Engineer: The target is a DUF1772-domain-containing protein from Leotiomycetes.

Target sequence: MSEPFLPRLLGISGSIFLSGFAFSASYYTLPAAALAPLPLRLKQWLVVYDLGKLISPPFSAISAACWFYSAWASHSPNSTTHTTQTTQLYAVAGALTLGTTVWTLLAMMPTNKALMRMAKTVKEEQGDEVESLEWKSEAERELWTWSWMNYVRAVIPLVGGWVGMYAALK

Starting minibinder: MSEEEKKKKKKKKKDDELFKDLFEFLMSLNFVMIGSGWFGIDDDKMWEIALKLLKGFLEKVKKRKK

The two are predicted to dock like this:
Amino acid sequence: MSEPFLPRLLGISGSIFLSGFAFSASYYTLPAAALAPLPLRLKQWLVVYDLGKLISPPFSAISAACWFYSAWASHSPNSTTHTTQTTQLYAVAGALTLGTTVWTLLAMMPTNKALMRMAKTVKEEQGDEVESLEWKSEAERELWTWSWMNYVRAVIPLVGGWVGMYAALK
Amino acid sequence: MSEEEKKKKKKKKKDDELFKDLFEFLMSLNFVMIGSGWFGIDDDKMWEIALKLLKGFLEKVKKRKK
Repeated sequence: MSEPFLPRLLGISGSIFLSGFAFSASYYTLPAAALAPLPLRLKQWLVVYDLGKLISPPFSAISAACWFYSAWASHSPNSTTHTTQTTQLYAVAGALTLGTTVWTLLAMMPTNKALMRMAKTVKEEQGDEVESLEWKSEAERELWTWSWMNYVRAVIPLVGGWVGMYAALK
Repeated sequence: MSEEEKKKKKKKKKDDELFKDLFEFLMSLNFVMIGSGWFGIDDDKMWEIALKLLKGFLEKVKKRKK
């Protein structure tokens, strides 16, 4: 059985979409939010975080499943191509696409927890205490850190999509 | 089967099993995040489960290196 067109299309599309979706949060959304006072900025960040959890994991699962299916299909005895390298490239594409989840859960989680704590404090109190110099300095550092870690999160599925596209087109 | 062919086949089978373990680990992490976003699983519980999955995966990797 030859490699089906649709899984390769969905794998490529999903991986590239995830990259753009993550990239836009750091490139457009956070700089636009930075025009607002820090308490509002943190609430806006929380919206970005919550919406990201709705979209990124399902798209990652679908895209990676399509990449892993493509790897399985290229390993099939019906394949007429040099299947070992192609199979490995599709598997790598799936793993890199899921790398966004690994990066989020293992690298970004401390920063996510800190920002969620600060954003929830702002929502509950809305007082002078949330604007102390030390609190402001910590919030600015965490937002800056998150933005750069999120750029890394955007690159991971981009490389996955490129690896998978190379496997499909060669 | 030559000695080198036996080593090559054993290494390939070991690599295939590692890819299966990696696939299961990565998809499991992703489903934990789906649980958090769509089904309201607490973020602290999400992280606890993720660390458990990582520990289990690393133990499987250690076992295969023996």

Analyst: All structures and binding changes here are computed by a prediction model, not measured.

Engineer: The first trial edits the binder with Ile34→Arg. Is that predicted to be harmful or helpful?

Analyst: Very harmful, apparently. Ile34, on the binder's first helix, rests against the target's Pro57 and Pro58. With arginine, the model cannot place the binder reliably. A long, charged side chain probably suits those nonpolar rings poorly. The starting design remains the baseline.

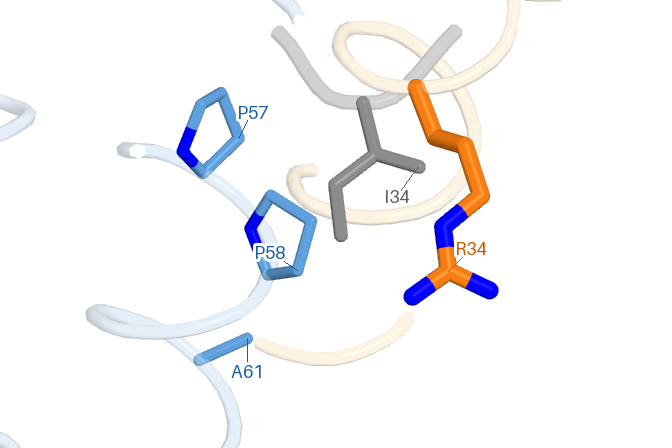
Ile34→Arg near the target's Pro57, Pro58 and Ala61, with the old side chain gray, the new one orange and target residues blue. These views use one predicted model apiece and draw its polar contacts as dashes; the description keeps to bonds found in a majority of the models.

Engineer: What's the expected binding outcome of Asn30→Tyr + Asp43→Trp?

Analyst: A large predicted reduction, so both are dropped. The binder's Asn30 hydrogen-bonds to the target's Thr101 and Pro57 backbone. Asp43, on the second helix, hydrogen-bonds to the target's Tyr49 and forms a salt bridge with Lys53. Bulky rings could disrupt either site, but no dependable complex emerges, and the two effects cannot be separated.

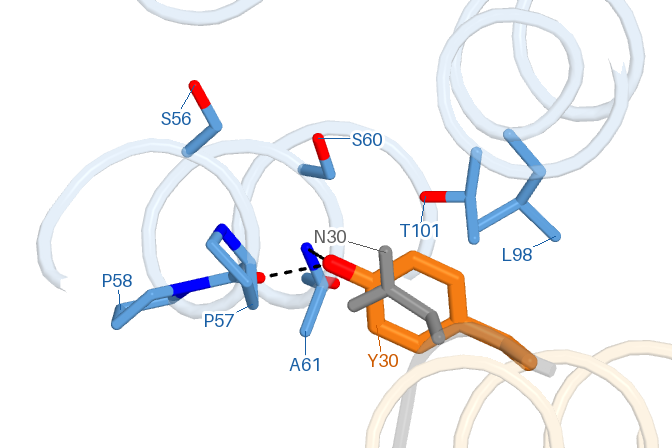
Asn30→Tyr near the target's Pro57, Ser60, Ala61, Leu98 and Thr101.

Engineer: Compare Gly37→Met with the baseline. Which is modelled to bind more tightly?

Analyst: The baseline, by a wide predicted margin. The binder's Gly37, in the first helix, only grazes the target's Lys53 and Leu54. Methionine leaves the binding arrangement uncertain, perhaps because there is no room for a long side chain.

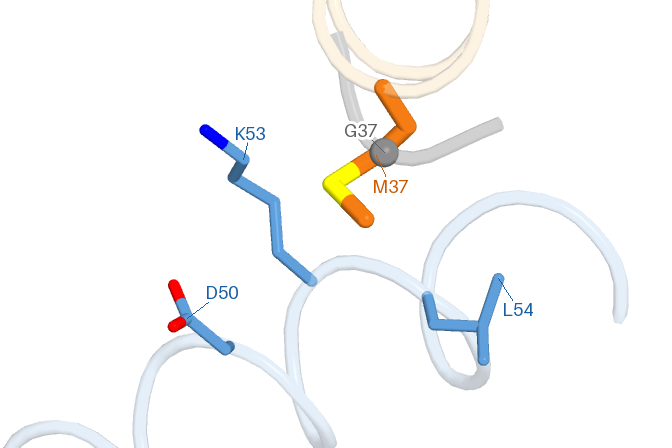
Gly37→Met beside the target's Asp50, Lys53 and Leu54.

Engineer: Determine whether predicted binding rises after Gly37→Glu + Asp43→Val.

Analyst: No, it falls steeply in the model, which again finds no trustworthy placement. Glutamate puts another long side chain at binder position 37, while valine cannot form the salt bridge to the target's Lys53. Either could be responsible, and neither stays.

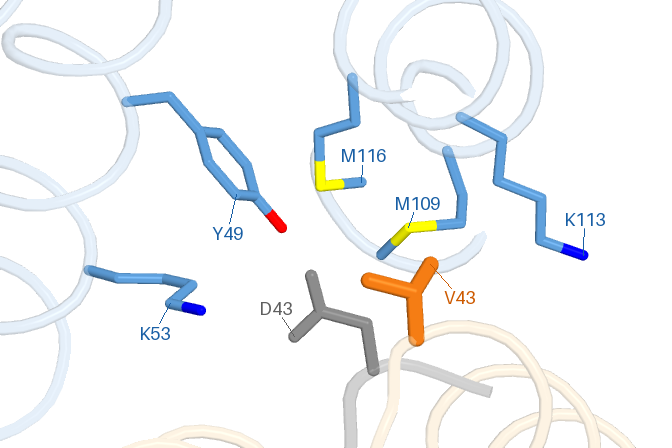
Asp43→Val near the target's Tyr49, Lys53 and Met116.

Engineer: Does Leu29→Met cost us any predicted binding?

Analyst: No, it is expected to gain binding. Leu29, on the binder's first helix, contacts the target's Val102 and Leu105, whereas methionine contacts Leu105 and Leu106. Its flexible, unbranched chain may settle better along this hydrophobic patch. Met29 joins the baseline.

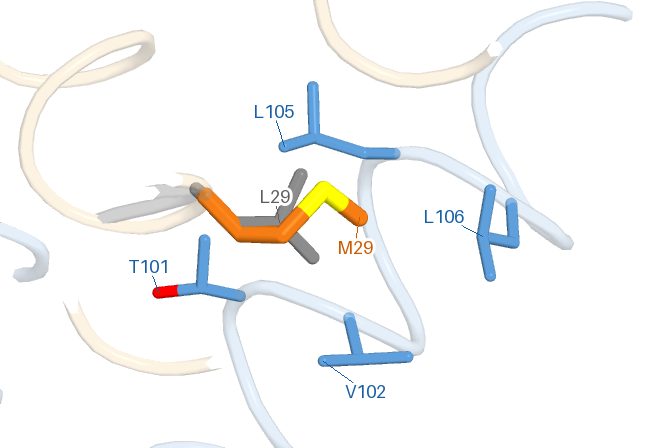
Leu29→Met beside the target's Val102, Leu105 and Leu106.

Engineer: Is Asn30→Asp + Gly37→Pro helpful or harmful in the model?

Analyst: Neither, apparently. The binder's Asp30 trades the hydrogen bond to the target's Pro57 backbone for one to Ser60, and keeps the bond to Thr101. The binder's Pro37 sits against the target's Lys53 and Leu54, so a compact residue can fit there, at least in this pairing. The baseline is unchanged.

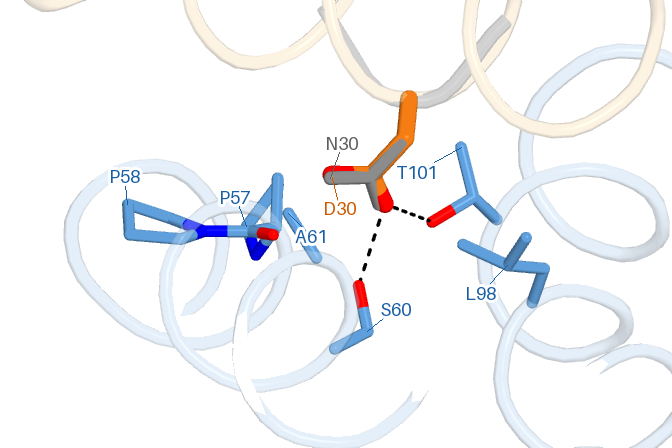
Asn30→Asp among the target's Pro57, Ser60, Ala61, Leu98 and Thr101.

Engineer: What happens to computed binding with Met29→Lys?

Analyst: It is predicted to drop sharply. Lysine keeps the target's Leu105 and reaches Thr101, but loses Leu106. The binder's second helix gains contacts with Leu105, while its Asn30 loses the hydrogen bond to the target's Thr101. A charge on this greasy patch is probably costly and may unsettle the neighboring residues. Met29 stays.

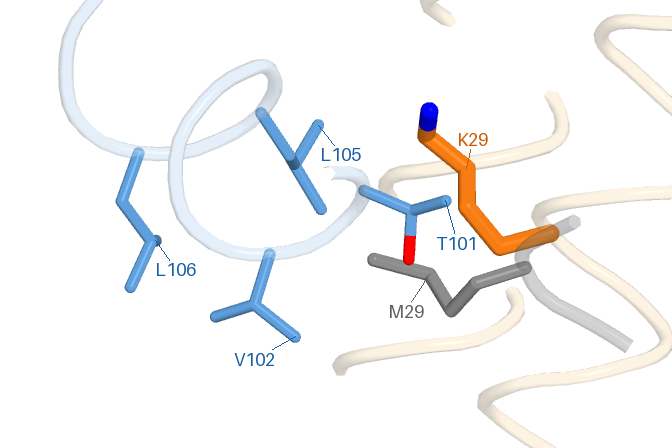
Met29→Lys beside the target's Thr101, Val102, Leu105 and Leu106.

Engineer: Which should bind more tightly, Asn30→Ser + Ser36→Asp or the baseline?

Analyst: The baseline is predicted to, by far, and the variant has no reliable docked structure. Serine may be too short to reproduce the hydrogen bonds of the binder's Asn30. Aspartate replaces a first-helix serine that already hydrogen-bonds to the target's Lys53, and offering that lysine an opposite charge does not rescue the pair. Their separate effects are unknown.

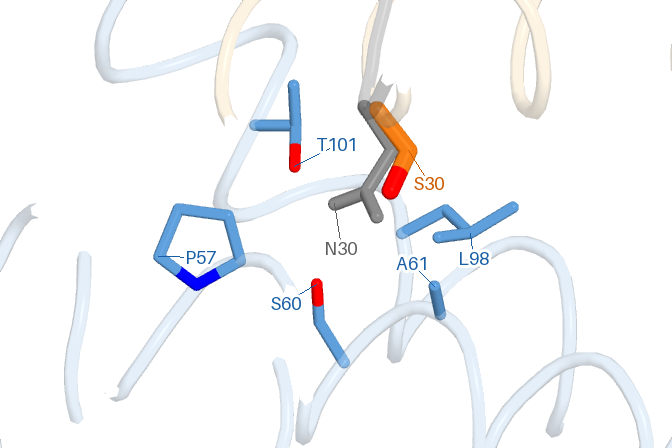
Asn30→Ser near the target's Pro57, Ser60, Ala61 and Thr101.

Engineer: Does predicted binding rise after Met27→Phe?

Analyst: Yes, the model has it rising. In the baseline, Met27 on the binder's first helix contacts only the target's Leu98. Phenylalanine keeps that and adds Ala64, Ala65 and Phe68. The small alanines probably leave a shallow hollow that a flat ring fills well. Phe27 is carried forward.

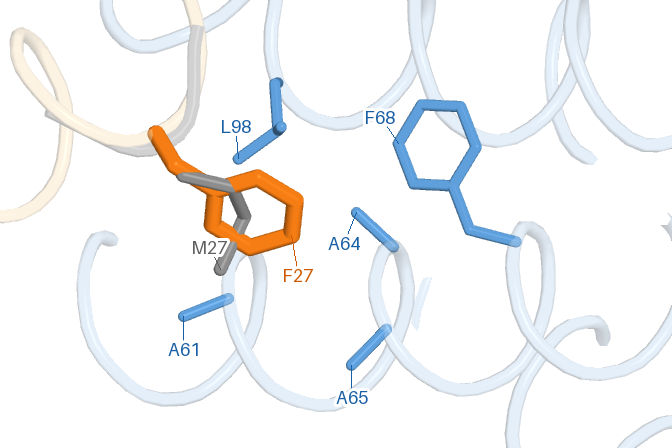
Met27→Phe among the target's Ala61, Ala64, Ala65, Phe68 and Leu98.

Engineer: Is there an expected binding cost to Asp43→Leu + Leu54→Val, both on the binder's second helix?

Analyst: Yes, some predicted binding is lost. Leu43 contacts the target's Met109, Lys113 and Met116, but gives up the bonds to Tyr49 and Lys53. The binder's Val54 still touches the target's Leu106, while its Trp47 loses a hydrogen bond to the target's Leu105 backbone. The missing polar bonds are a plausible cause, though the smaller valine may contribute. Both edits are discarded.

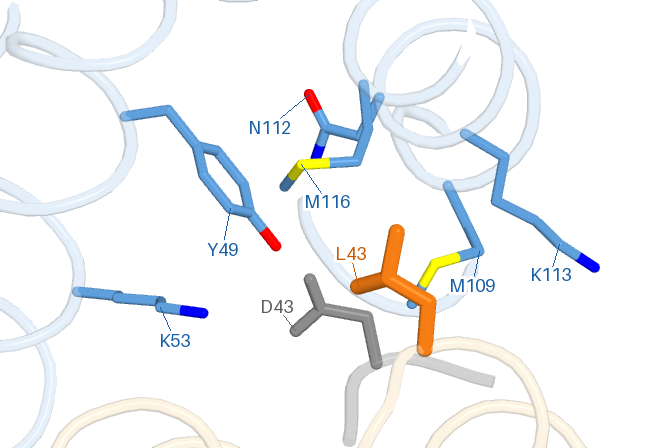
Asp43→Leu near the target's Tyr49, Lys53, Met109, Lys113 and Met116.

Engineer: Would Phe23→Ile + Trp47→Val be predicted to hurt or help?

Analyst: Neither, it seems. Ile23, on the binder's first helix, still meets the target's Phe68, although the binder's Phe19 no longer does. Val47 keeps the target's Met109 and Lys113, but loses Pro110 and the hydrogen bond to the Leu105 backbone. Meanwhile the binder's Phe27 gains the target's Ala61. Smaller hydrophobic residues appear adequate here, but the baseline stands.

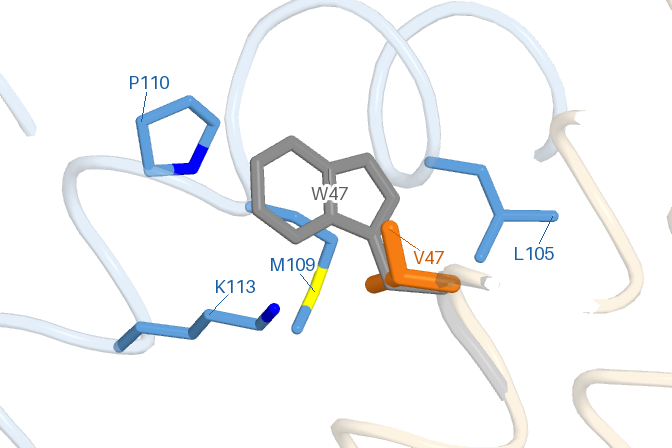
Trp47→Val near the target's Leu105, Met109, Pro110 and Lys113.

Engineer: What binding outcome does the model give for Asn30→Asp + Leu54→Phe?

Analyst: A predicted improvement, and both edits enter the baseline. Asp30 keeps the hydrogen bonds that Asn30 now makes to the target's Ser60 and Thr101, but loses the Pro57 backbone bond and the Ala61 contact. Phe54 lies on the target's Leu106, as leucine does, and may cover it better. The binder's Phe27 also gains the target's Ala61, and its Met33 gains Lys53. Neither edit appears alone, so the credit belongs to the pair.

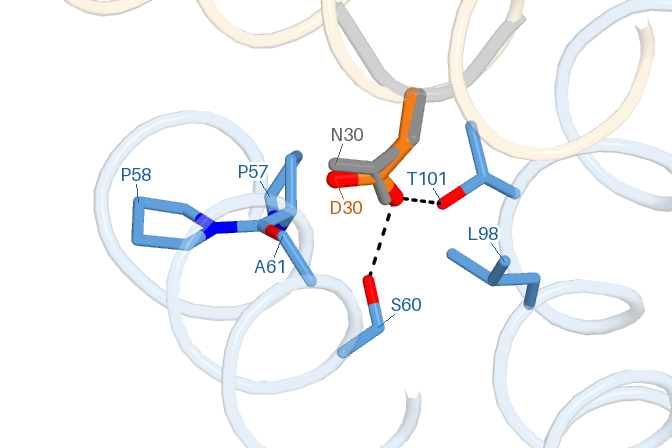
Asn30→Asp near the target's Pro57, Ser60, Leu98 and Thr101.

Engineer: Compare Asp30→Met with the baseline. Which has the tighter predicted binding?

Analyst: The baseline, by a large computed margin. Methionine touches the target's Ala61 and Leu98 but loses Pro57 and the hydrogen bonds to Ser60 and Thr101. The binder's Phe27 also slips away from the target's Ala61 and Ala65. Despite its nonpolar surroundings, this site seems to need a compact partner for the two hydroxyl groups.

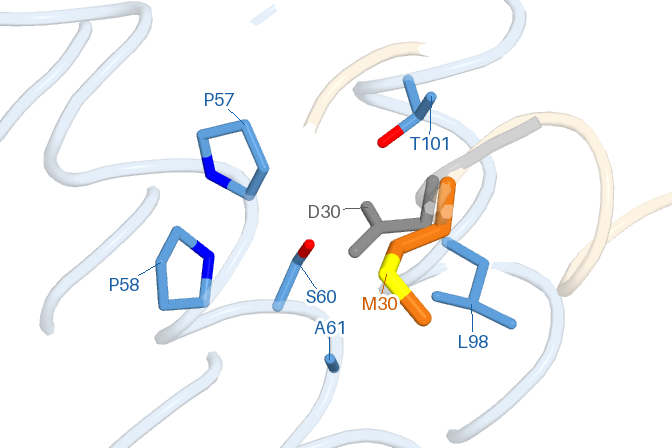
Asp30→Met among the target's Pro57, Ser60, Ala61, Leu98 and Thr101.

Engineer: Determine whether modelled binding rises after Asp30→Lys.

Analyst: No, it is predicted to fall a long way. Lysine keeps the same target partners, including hydrogen bonds to Ser60 and Thr101, so its own contacts don't explain the drop. Its length or positive charge may disturb the fit, since the binder's Met29 loses the target's Val102, and its Met33 and Ser36 lose packing against Lys53. Asp30 stays.

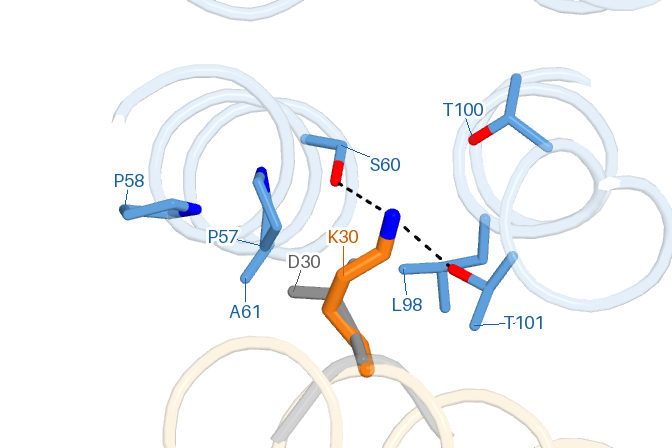
Asp30→Lys near the target's Pro57, Ser60, Leu98 and Thr101.

Engineer: Does Phe31→Ala cost anything in expected binding?

Analyst: No, predicted binding holds. Phe31, on the binder's first helix, merely brushes the target's Ala61, and alanine makes no consistent contact. The ring seems to contribute little to the interface. With no gain, the baseline keeps Phe31.

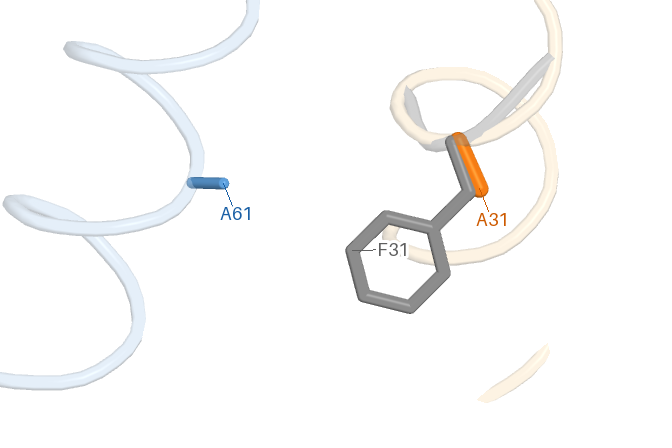
Phe31→Ala near the target's Ala61.

Engineer: Is Met29→Gln harmful or helpful to predicted binding?

Analyst: Harmful, apparently. In the current baseline, the binder's Met29 contacts the target's Val102, Leu105 and Leu106, and glutamine loses Leu106. The binder's Asp30 gains a hydrogen bond to the target's Ala61 backbone, but that does not compensate. Glutamine is about methionine's size, so its polar tip is the likely problem. Met29 stays.

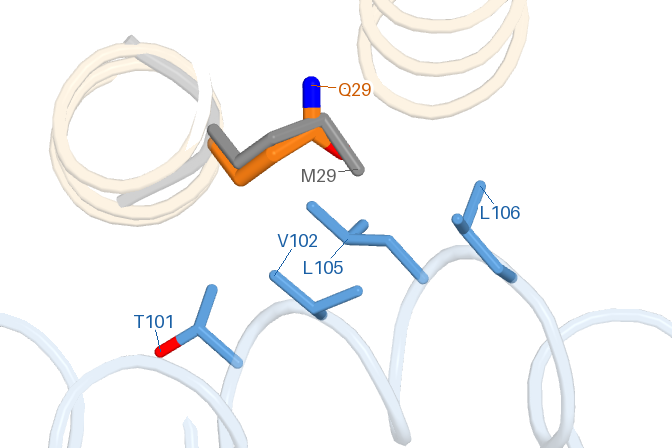
Met29→Gln beside the target's Val102, Leu105 and Leu106.

Engineer: Which design is best overall?

Analyst: The one carrying Met27→Phe + Leu29→Met + Asn30→Asp + Leu54→Phe. It is predicted to bind far better than the start, with a confidently modelled interface.

Final sequence: MSEEEKKKKKKKKKDDELFKDLFEFLFSMDFVMIGSGWFGIDDDKMWEIALKLFKGFLEKVKKRKK

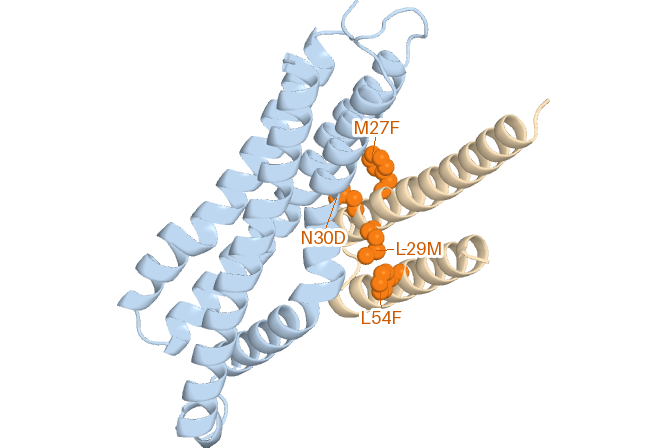
The final complex, with the target pale blue, the binder pale orange and side chains that differ from the start as orange spheres.

Engineer: So what does this target want from a binder?

Analyst: The predictions favor broad hydrophobic coverage with a few well-placed polar groups. On the binder's first helix, that means an aromatic ring at 27 over the target's Ala64, Ala65 and Phe68, methionine at 29 along Val102, Leu105 and Leu106, and aspartate or asparagine at 30 facing Ser60 and Thr101. The binder's Ile34 covers the target's Pro57 and Pro58. Its Leu26, Met33 and Trp38 also line the interface, though they are never varied.

On the second helix, the predictions favor a sizeable hydrophobic residue at 54 against the target's Leu106, and keeping Asp43 beside the target's Tyr49 and Lys53. Both conclusions rest on paired edits. The binder's Asp44 makes an untested salt bridge to the target's Lys113. Binder positions 23 and 47 accept smaller hydrophobic residues together, and 31 tolerates alanine.

In the binder, the predictions argue against lysine or glutamine at 29, long side chains at 30 or 37, and arginine at 34.